# Antibody recognition of a Shewanella DUF1289 domain-containing protein

Target, a DUF1289 domain-containing protein from Shewanella: MRSLLNEIRRCIPLNLPEASLCGGKCLGCSKKMLEMLDTEVCFWESRLDDEVPGLADLKSLQRLAERTHKILKRNQLV

Starting antibody Fv, with heavy (HC) and light (LC) chains each numbered sequentially: VH: QVQLVQSGAEVKKPGASVKVSCRASGYTFTDYYISWVRQAPGQGLEWMGWISTEIGFTDYSQKLQGRVTMTTDTSTNTVYMELRTLQSDDTAVYYCARETDLEPTPSGYEEDMVWGQGTTVTVSS VL: DVVMTQSPLSLPVTLGQPASISCRSSQSLVNRDGDTYLNWFQQGPGQSPRRLIYKVSNRASGVPDRFSGSGSGTDFTLKISRVEAEDVGVYYCMQESRLPPTFGGGTKVEIK

Folding the sequences together gives this model.
């Protein structure tokens, strides 16, 4: 889990400014996906000392990250 | 027909490395994760780690971290597991297995878990 | 690591009779998403493992309906309603709710 969280932060710009996300409906989808992914990344970063994730948690986070990356790529943000 | 075919048996001395191959056929290789599981003689099964075949993300058991490396070759639909600094307690049958999705996806299908035939690795001095 | 404890270690059965295998985890297997990731595997002599049950009670594809799983939290059971000769082998429970995934010690099913 921790290595996946580090890779997500390396590959996906979770802290993109709102100004970069302005300009259309597609950019609105990017904002929502970044917020969802940021929520999950922050949740696990804060909880790994108290909770042990399962294989399903890894798969779920990986899929959310992949979907977010695809949407950002379509919107030319990565 | 979904198949995972592994490389043949190996005999190694302590301190050596082994690289086991797992060739996939009968499905879209990059759609599924591959896990590695081993079984010492007369003992149960032990999970070693897994690899995302699309982007190469890996997660290894903490026990094996630093000694194991999993890689893919998408041109040959093959996953490799390399275990370094072999010890006698690494003697086992090594299996690759195609992971399933445990939840429905937008594509709508769940496939059964498929195992390779196993590769016997013997570590003896 | 979650310790998975199976009982019995050996289970001699009569053909056509029911069989029951118990699995207990050292921690609750209820995941954050509300699902319980408890699997059952069968390994025939000289064969690779085959998954029978996933998420406590769901039969994998091609698994006969004489196999059923039940349980919750930390206590789980695999049942075979009528044992057939092909059911011999070692049965393992496995959890993937807490990394690393861990297996039970196995239950050897053999015909009396």

All structures and all gains or losses in binding described here are computed predictions, untested by measurement.

## Step 1: LC Y37→R

LC Y37, in CDR-L1, rests against target A56. With arginine in its place, predicted binding is essentially unchanged. The new side chain also meets A56, which suggests that this contact needs no aromatic ring. Elsewhere, HC D31 gains a backbone hydrogen bond with target R63, while LC N31 loses its bond to target D57. The starting design remains the baseline.

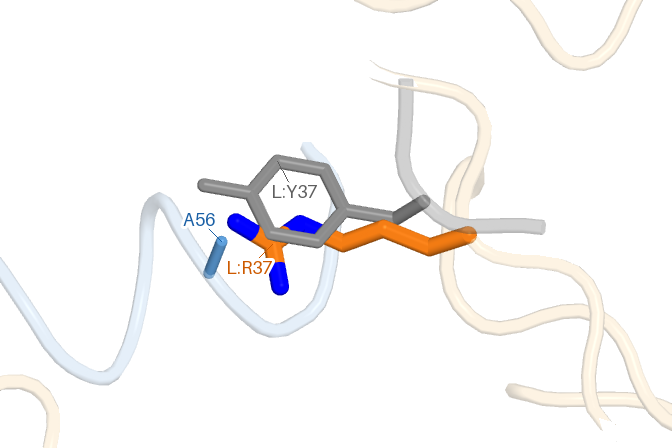
LC Y37→R beside target A56, with the old side chain in gray, the new one in orange and the target in blue. Only one of the repeated predictions is pictured each time, with dashes for its possible hydrogen bonds; the description keeps to bonds found in a majority of the models.

## Step 2: HC D101→E

In CDR-H3, HC D101 forms a salt bridge with target R63. Lengthening it to glutamate leaves the modelled interface about as good as before. A backbone hydrogen bond with R63 replaces the bridge, perhaps an even trade. The baseline keeps aspartate.

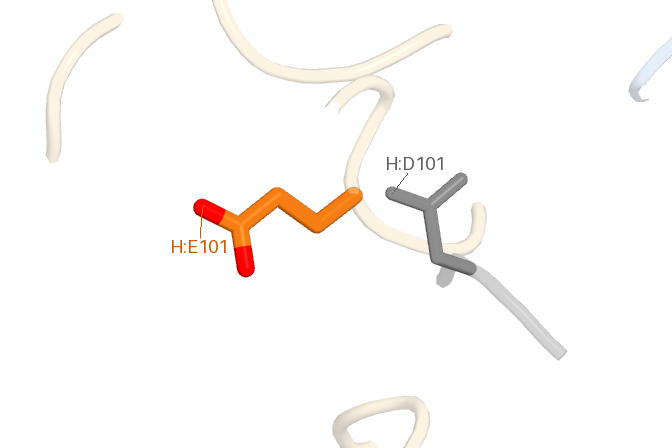
HC D101→E, with the old binder laid onto the new pose and no target residue near enough to draw.

## Step 3: HC D59→H

HC D59 lies in CDR-H2, against target L58. Histidine here is predicted to weaken binding and is not kept. The variant has no reliable bound arrangement, so its contacts cannot be read. The ring may be too bulky, or the lost charge may matter.

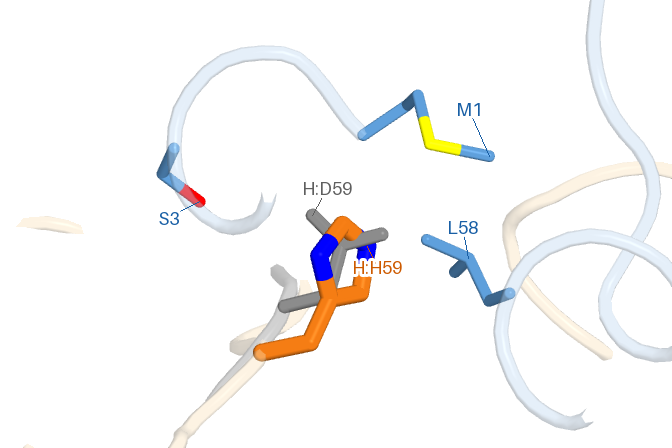
HC D59→H with target M1, S3 and L58.

## Step 4: HC E99→D

HC E99, in CDR-H3, lies along target K59 and forms a salt bridge with it. On shortening it to aspartate, the modelled interface deteriorates, and the placement of the antibody becomes uncertain. Since the charge is preserved, reach is the likely problem: a carboxylate held one methylene closer to the backbone may pair poorly with the lysine. Glutamate stays.

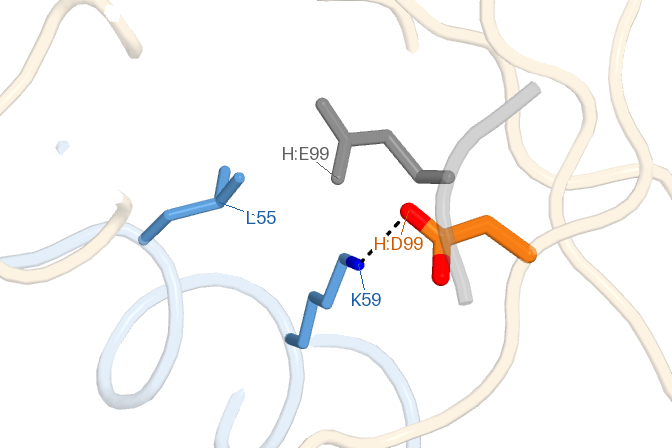
HC E99→D with target L55 and K59.

## Step 5: HC S52→N

HC S52 of CDR-H2 only grazes target Q62. Asparagine makes no appreciable difference to predicted binding. It hydrogen-bonds to target Q62 and E66, and HC Y33 also gains a bond to Q62. However, packing is lost between HC F57 and Q62, HC D59 and target L58, and LC R32 and target W44. These losses may cancel the polar gains, and the baseline stands.

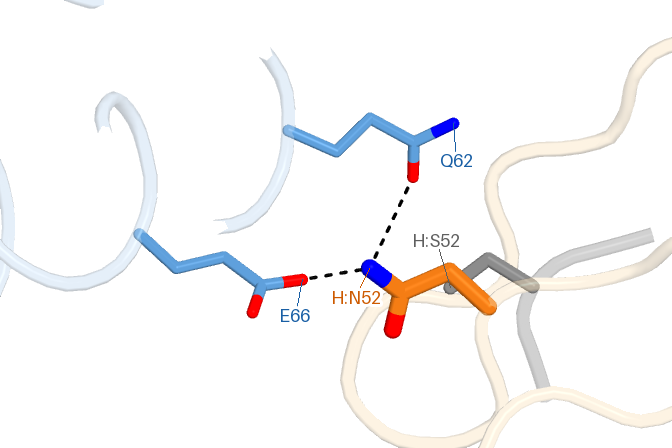
HC S52→N with target Q62 and E66.

## Step 6: HC T105→V

HC T105, in CDR-H3, has no persistent contact with the target. Valine, similar in shape but lacking the hydroxyl, is predicted neither to boost nor to diminish binding. The variant's pose is uncertain, so little can be said about its contacts. It is not carried forward.

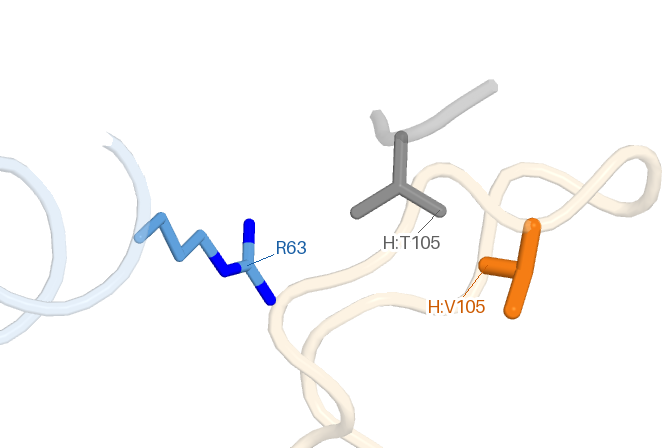
HC T105→V near target R63, with the variant laid onto the earlier design's pose.

## Step 7: LC N31→H

LC N31 in CDR-L1 hydrogen-bonds to target D57. Replacing it with histidine is predicted to strengthen binding. The bond to D57 persists, so the contacts alone do not explain the gain. An imidazole ring may present its donor to the carboxylate in a better orientation. LC H31 enters the baseline.

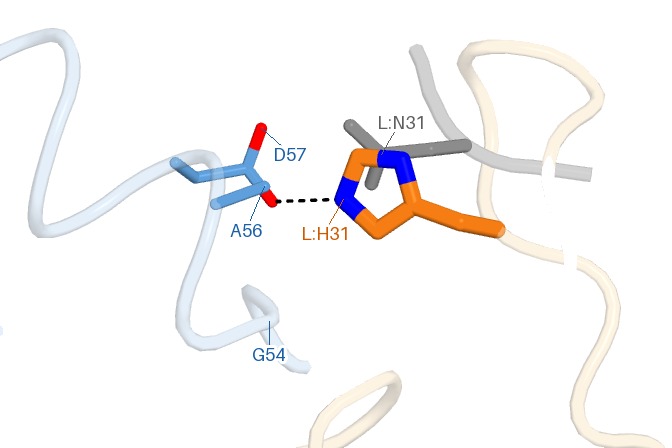
LC N31→H with target G54, A56 and D57.

## Step 8: LC R98→N

LC R98, in CDR-L3, brushes the target loop at V52, P53 and G54. With asparagine, predicted binding is weaker. The shorter residue settles against V52, but LC R32 loses its packing on target F43. That indirect loss may contribute, as may removing a positive charge near an acidic stretch of the target. Arginine is retained.

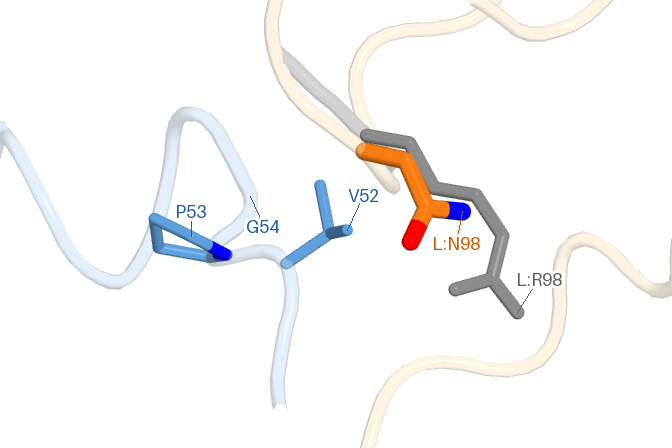
LC R98→N with target V52, P53 and G54.

## Step 9: LC E96→K

LC E96 of CDR-L3 packs against target L55, and their backbones share a hydrogen bond. Reversing the charge is predicted to impair binding, and the substitution is dropped.

Lysine keeps both contacts. HC W50 gains a hydrogen bond to target Q62, and LC P101 now touches L55. However, HC S52 loses the contacts it makes with Q62 in the current baseline, and HC E99 loses its salt bridge to target K59. A second lysine near K59 plausibly disturbs that pairing.

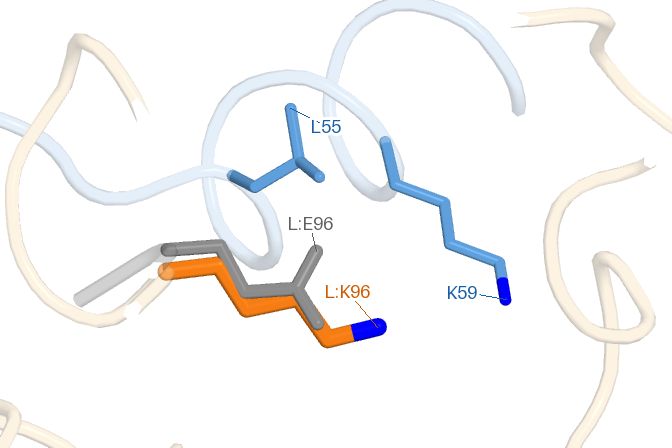
LC E96→K with target L55 and K59.

## Step 10: HC D101→P

In the current baseline, HC D101 touches target K59 and bridges to target R63. With proline, predicted binding holds about level. The new residue makes no lasting target contact, and the hydrogen bonds from HC S52 to target Q62 and from the HC T100 backbone to K59 disappear. HC F57 gains packing on target A65 and E66, which may compensate. The R63 bridge seems dispensable, but the baseline is unchanged.

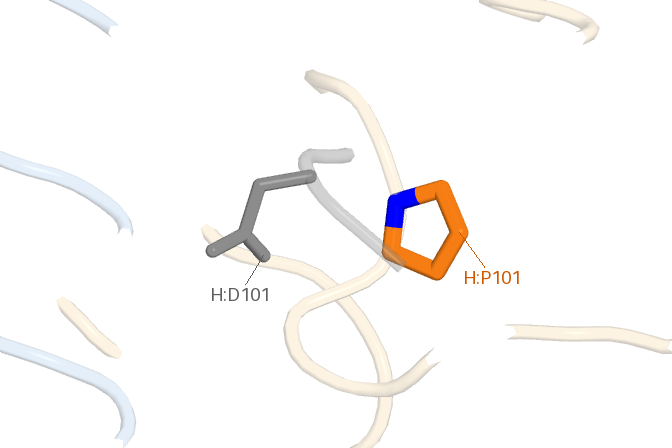
HC D101→P, with the old binder laid onto the new pose and no target residue within drawing range.

## Step 11: HC D31→S

HC D31, in CDR-H1, makes only glancing contact with target R63. The modelled interface is no better or worse with serine. The new residue has no regular partner, while HC F57 picks up target A65. This peripheral charge appears to contribute little, and the substitution is not adopted.

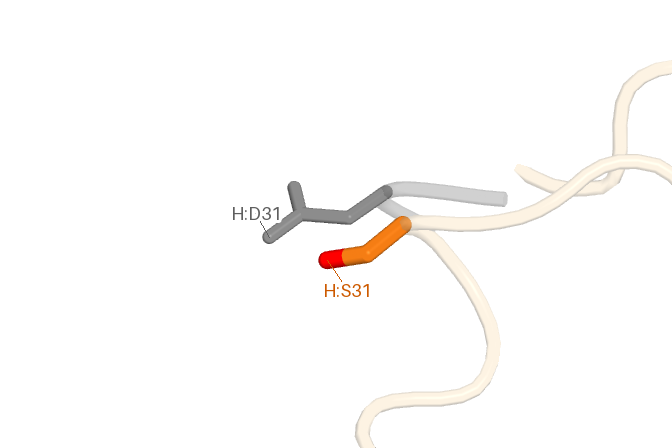
HC D31→S, with no target residue close enough to show.

## Step 12: HC W50→L

The indole of HC W50, in CDR-H2, lies against L58, K59 and Q62 on a target helix. When leucine replaces it, the modelled interface improves.

Leucine touches the same residues. Further along the loop, HC S52 gives up its hydrogen bond to Q62 and packs against target E66, while HC E54 and HC I55 gain backbone hydrogen bonds with E66. The smaller hydrophobic side chain probably lets CDR-H2 settle closer to the helix. HC L50 joins LC H31 in the baseline.

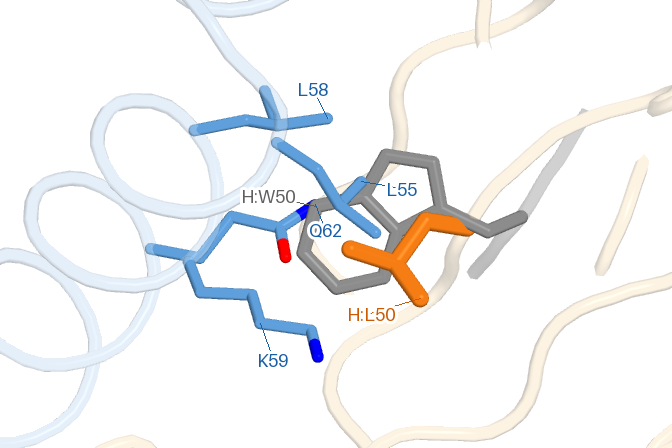
HC W50→L with target L55, L58, K59 and Q62.

## Step 13: HC D101→E

HC D101 still bridges to target R63, and glutamate is now tried alongside LC H31 and HC L50. Predicted binding again stays about the same. Glutamate finds no stable partner, and HC E54 loses its backbone bond with target E66. As in the earlier substitutions here, giving up the bridge seems to cost little. Aspartate remains.

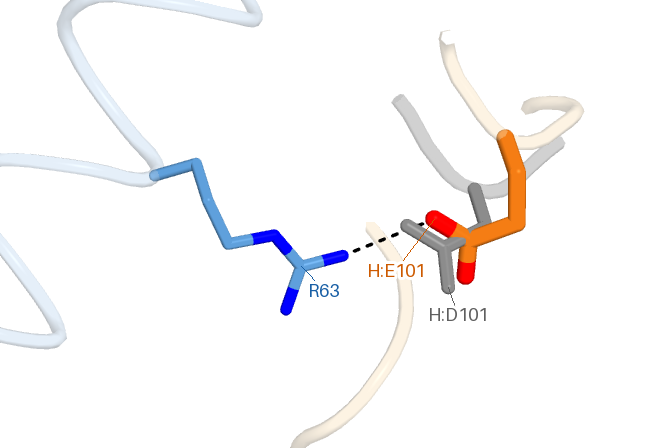
HC D101→E with target R63.

## Step 14: HC Y33→W

HC Y33 in CDR-H1 packs against target K59, Q62 and R63 and hydrogen-bonds to the backbone of K59 and R63. Tryptophan is predicted to diminish binding. It preserves the packing and bonds to Q62, and HC L102 reaches target A56, but the bonds to the target backbone are gone. Tyrosine's hydroxyl probably supplies a geometry that the indole cannot reproduce, so the baseline keeps it.

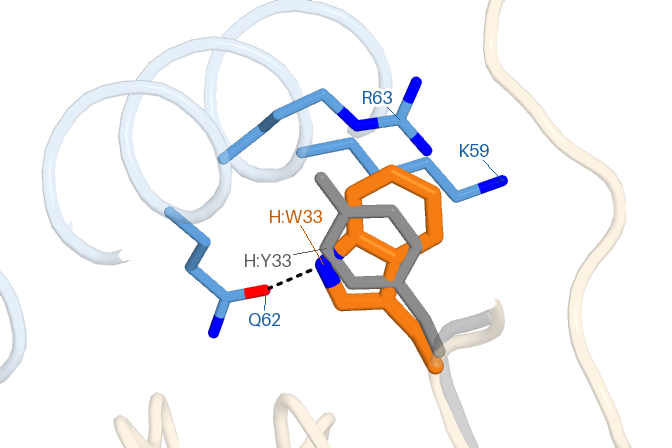
HC Y33→W with target K59, Q62 and R63.

## Step 15: LC L99→N

LC L99 of CDR-L3 nestles against target P53, G54, L55 and L58, with a hydrogen bond between its backbone and that of P53. With asparagine, predicted binding is far weaker.

The backbone bond survives, but the packing shrinks to L58 alone. HC L50 shifts from L58 to L55, and HC T100 gains a hydrogen bond to target K59. Asparagine is close to leucine in size, so the likely cause is a polar amide placed in a hydrophobic patch. Leucine stays.

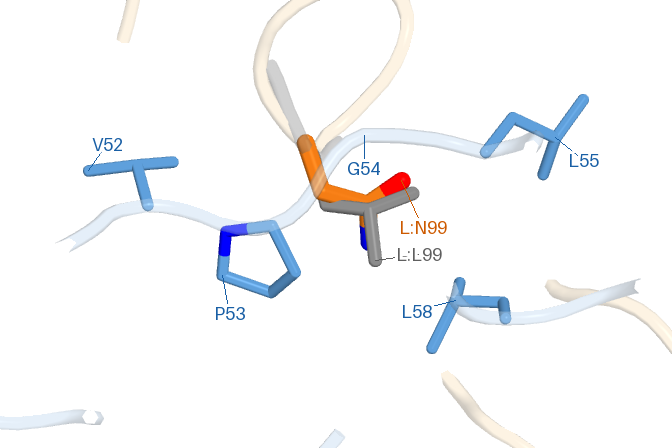
LC L99→N with target V52, P53, G54, L55 and L58.

## Step 16: HC E54→D

HC E54, in CDR-H2, bridges to target K70 and makes a backbone hydrogen bond with target E66, whose like charge lies close by. Aspartate has little effect on predicted binding. It preserves these interactions and adds packing on K70, while HC D101 loses its bridge to target R63 and HC L102 leaves target K59 and S60. Either acid presumably meets the same mix of attraction and repulsion. The baseline is retained.

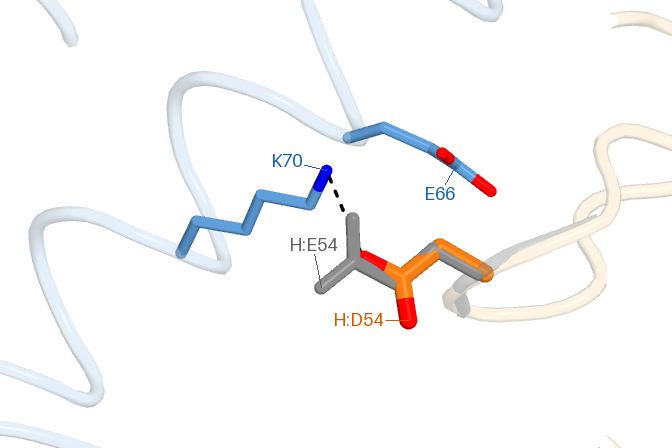
HC E54→D with target E66 and K70.

## Step 17: LC S97→D

LC S97, in CDR-L3, lightly touches target P53 and G54. Predicted binding is much the same with aspartate. Its contact is equally faint, although neighbouring LC R98 now packs against target V52. The added charge apparently finds no partner, and serine is kept.

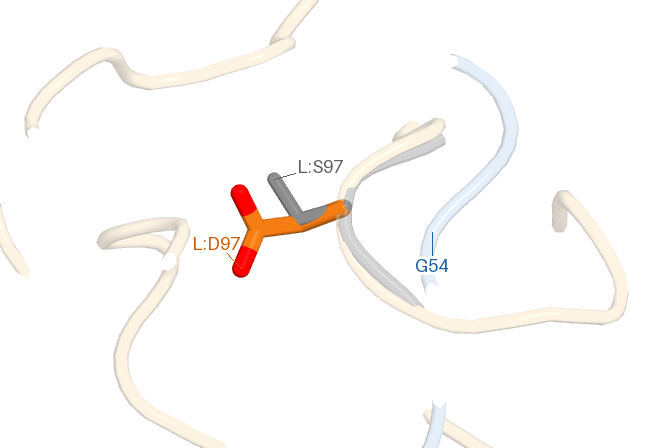
LC S97→D with target G54.

## Step 18: HC I55→K

HC I55 of CDR-H2 packs against target E66 and H69, and its backbone hydrogen-bonds to E66. Lysine is predicted to improve binding and is carried forward.

It keeps the backbone bond and the H69 contact, and trades packing on E66 for target C11. HC F57 also gains H69, while HC E54 loses its bridge to target K70. Lysine forms no salt bridge, so the benefit may come from its longer reach, or from offsetting the negative charge around HC E54 and target E66.

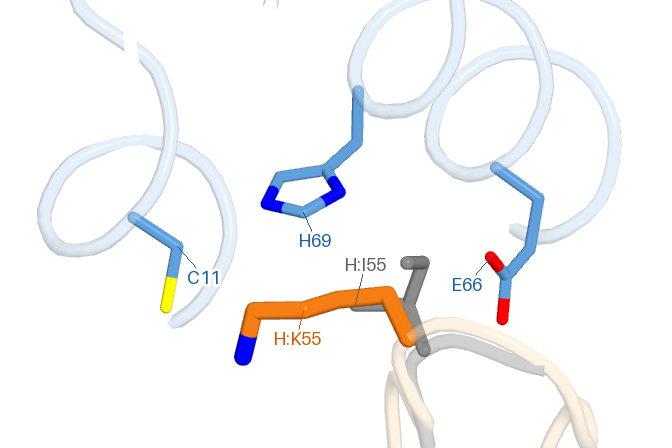
HC I55→K with target C11, E66 and H69.

## The resulting design

The best design overall combines LC N31→H, HC W50→L and HC I55→K. Its predicted binding is far stronger than that of the starting antibody, and its interface is modelled with confidence.

Final sequence: VH: QVQLVQSGAEVKKPGASVKVSCRASGYTFTDYYISWVRQAPGQGLEWMGLISTEKGFTDYSQKLQGRVTMTTDTSTNTVYMELRTLQSDDTAVYYCARETDLEPTPSGYEEDMVWGQGTTVTVSS VL: DVVMTQSPLSLPVTLGQPASISCRSSQSLVHRDGDTYLNWFQQGPGQSPRRLIYKVSNRASGVPDRFSGSGSGTDFTLKISRVEAEDVGVYYCMQESRLPPTFGGGTKVEIK

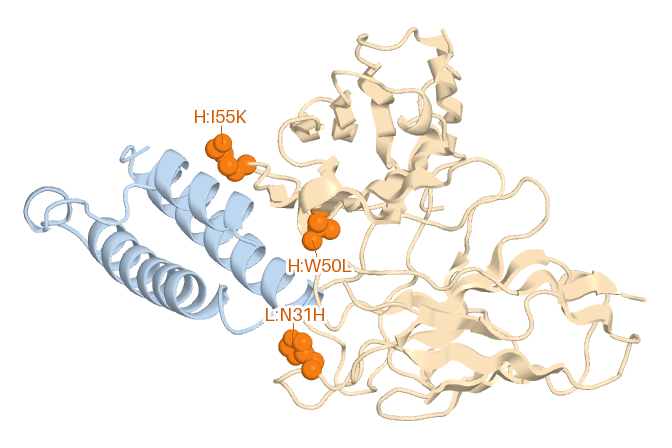
The whole final complex, with the target in pale blue, the binder in pale orange and the side chains that differ from the start as orange spheres.

## What this target wants from a binder

At the target's P53–L58 stretch, the predictions favor hydrophobic packing supported by backbone hydrogen bonds from LC E96 and LC L99. Leucine at LC 99 appears especially important. Nearby, histidine is preferred to asparagine at LC 31 as the partner of target D57.

Along the target helix from K59 to H69, the models favor glutamate at HC 99 to reach K59, tyrosine at HC 33 to bond with the helix backbone, and leucine at HC 50 in place of a bulkier ring. CDR-H2 then gathers around target E66, with a long, basic side chain at HC 55 reaching target C11 and H69. HC F57 packs between this helix and the target's N-terminal one, where HC D59 hydrogen-bonds to target S3 and the backbone of M1 and L4.

The predictions argue against a polar amide at LC 99, a shorter acid at HC 99, lysine at LC 96, tryptophan at HC 33 or HC 50, histidine at HC 59 and asparagine at LC 98. The substitutions tried at HC 31, 52, 54, 101 and 105 and at LC 37 and 97 are tolerated without predicted gain. For this target, the models favor a close fit and a preserved K59 pairing over simply adding hydrogen bonds.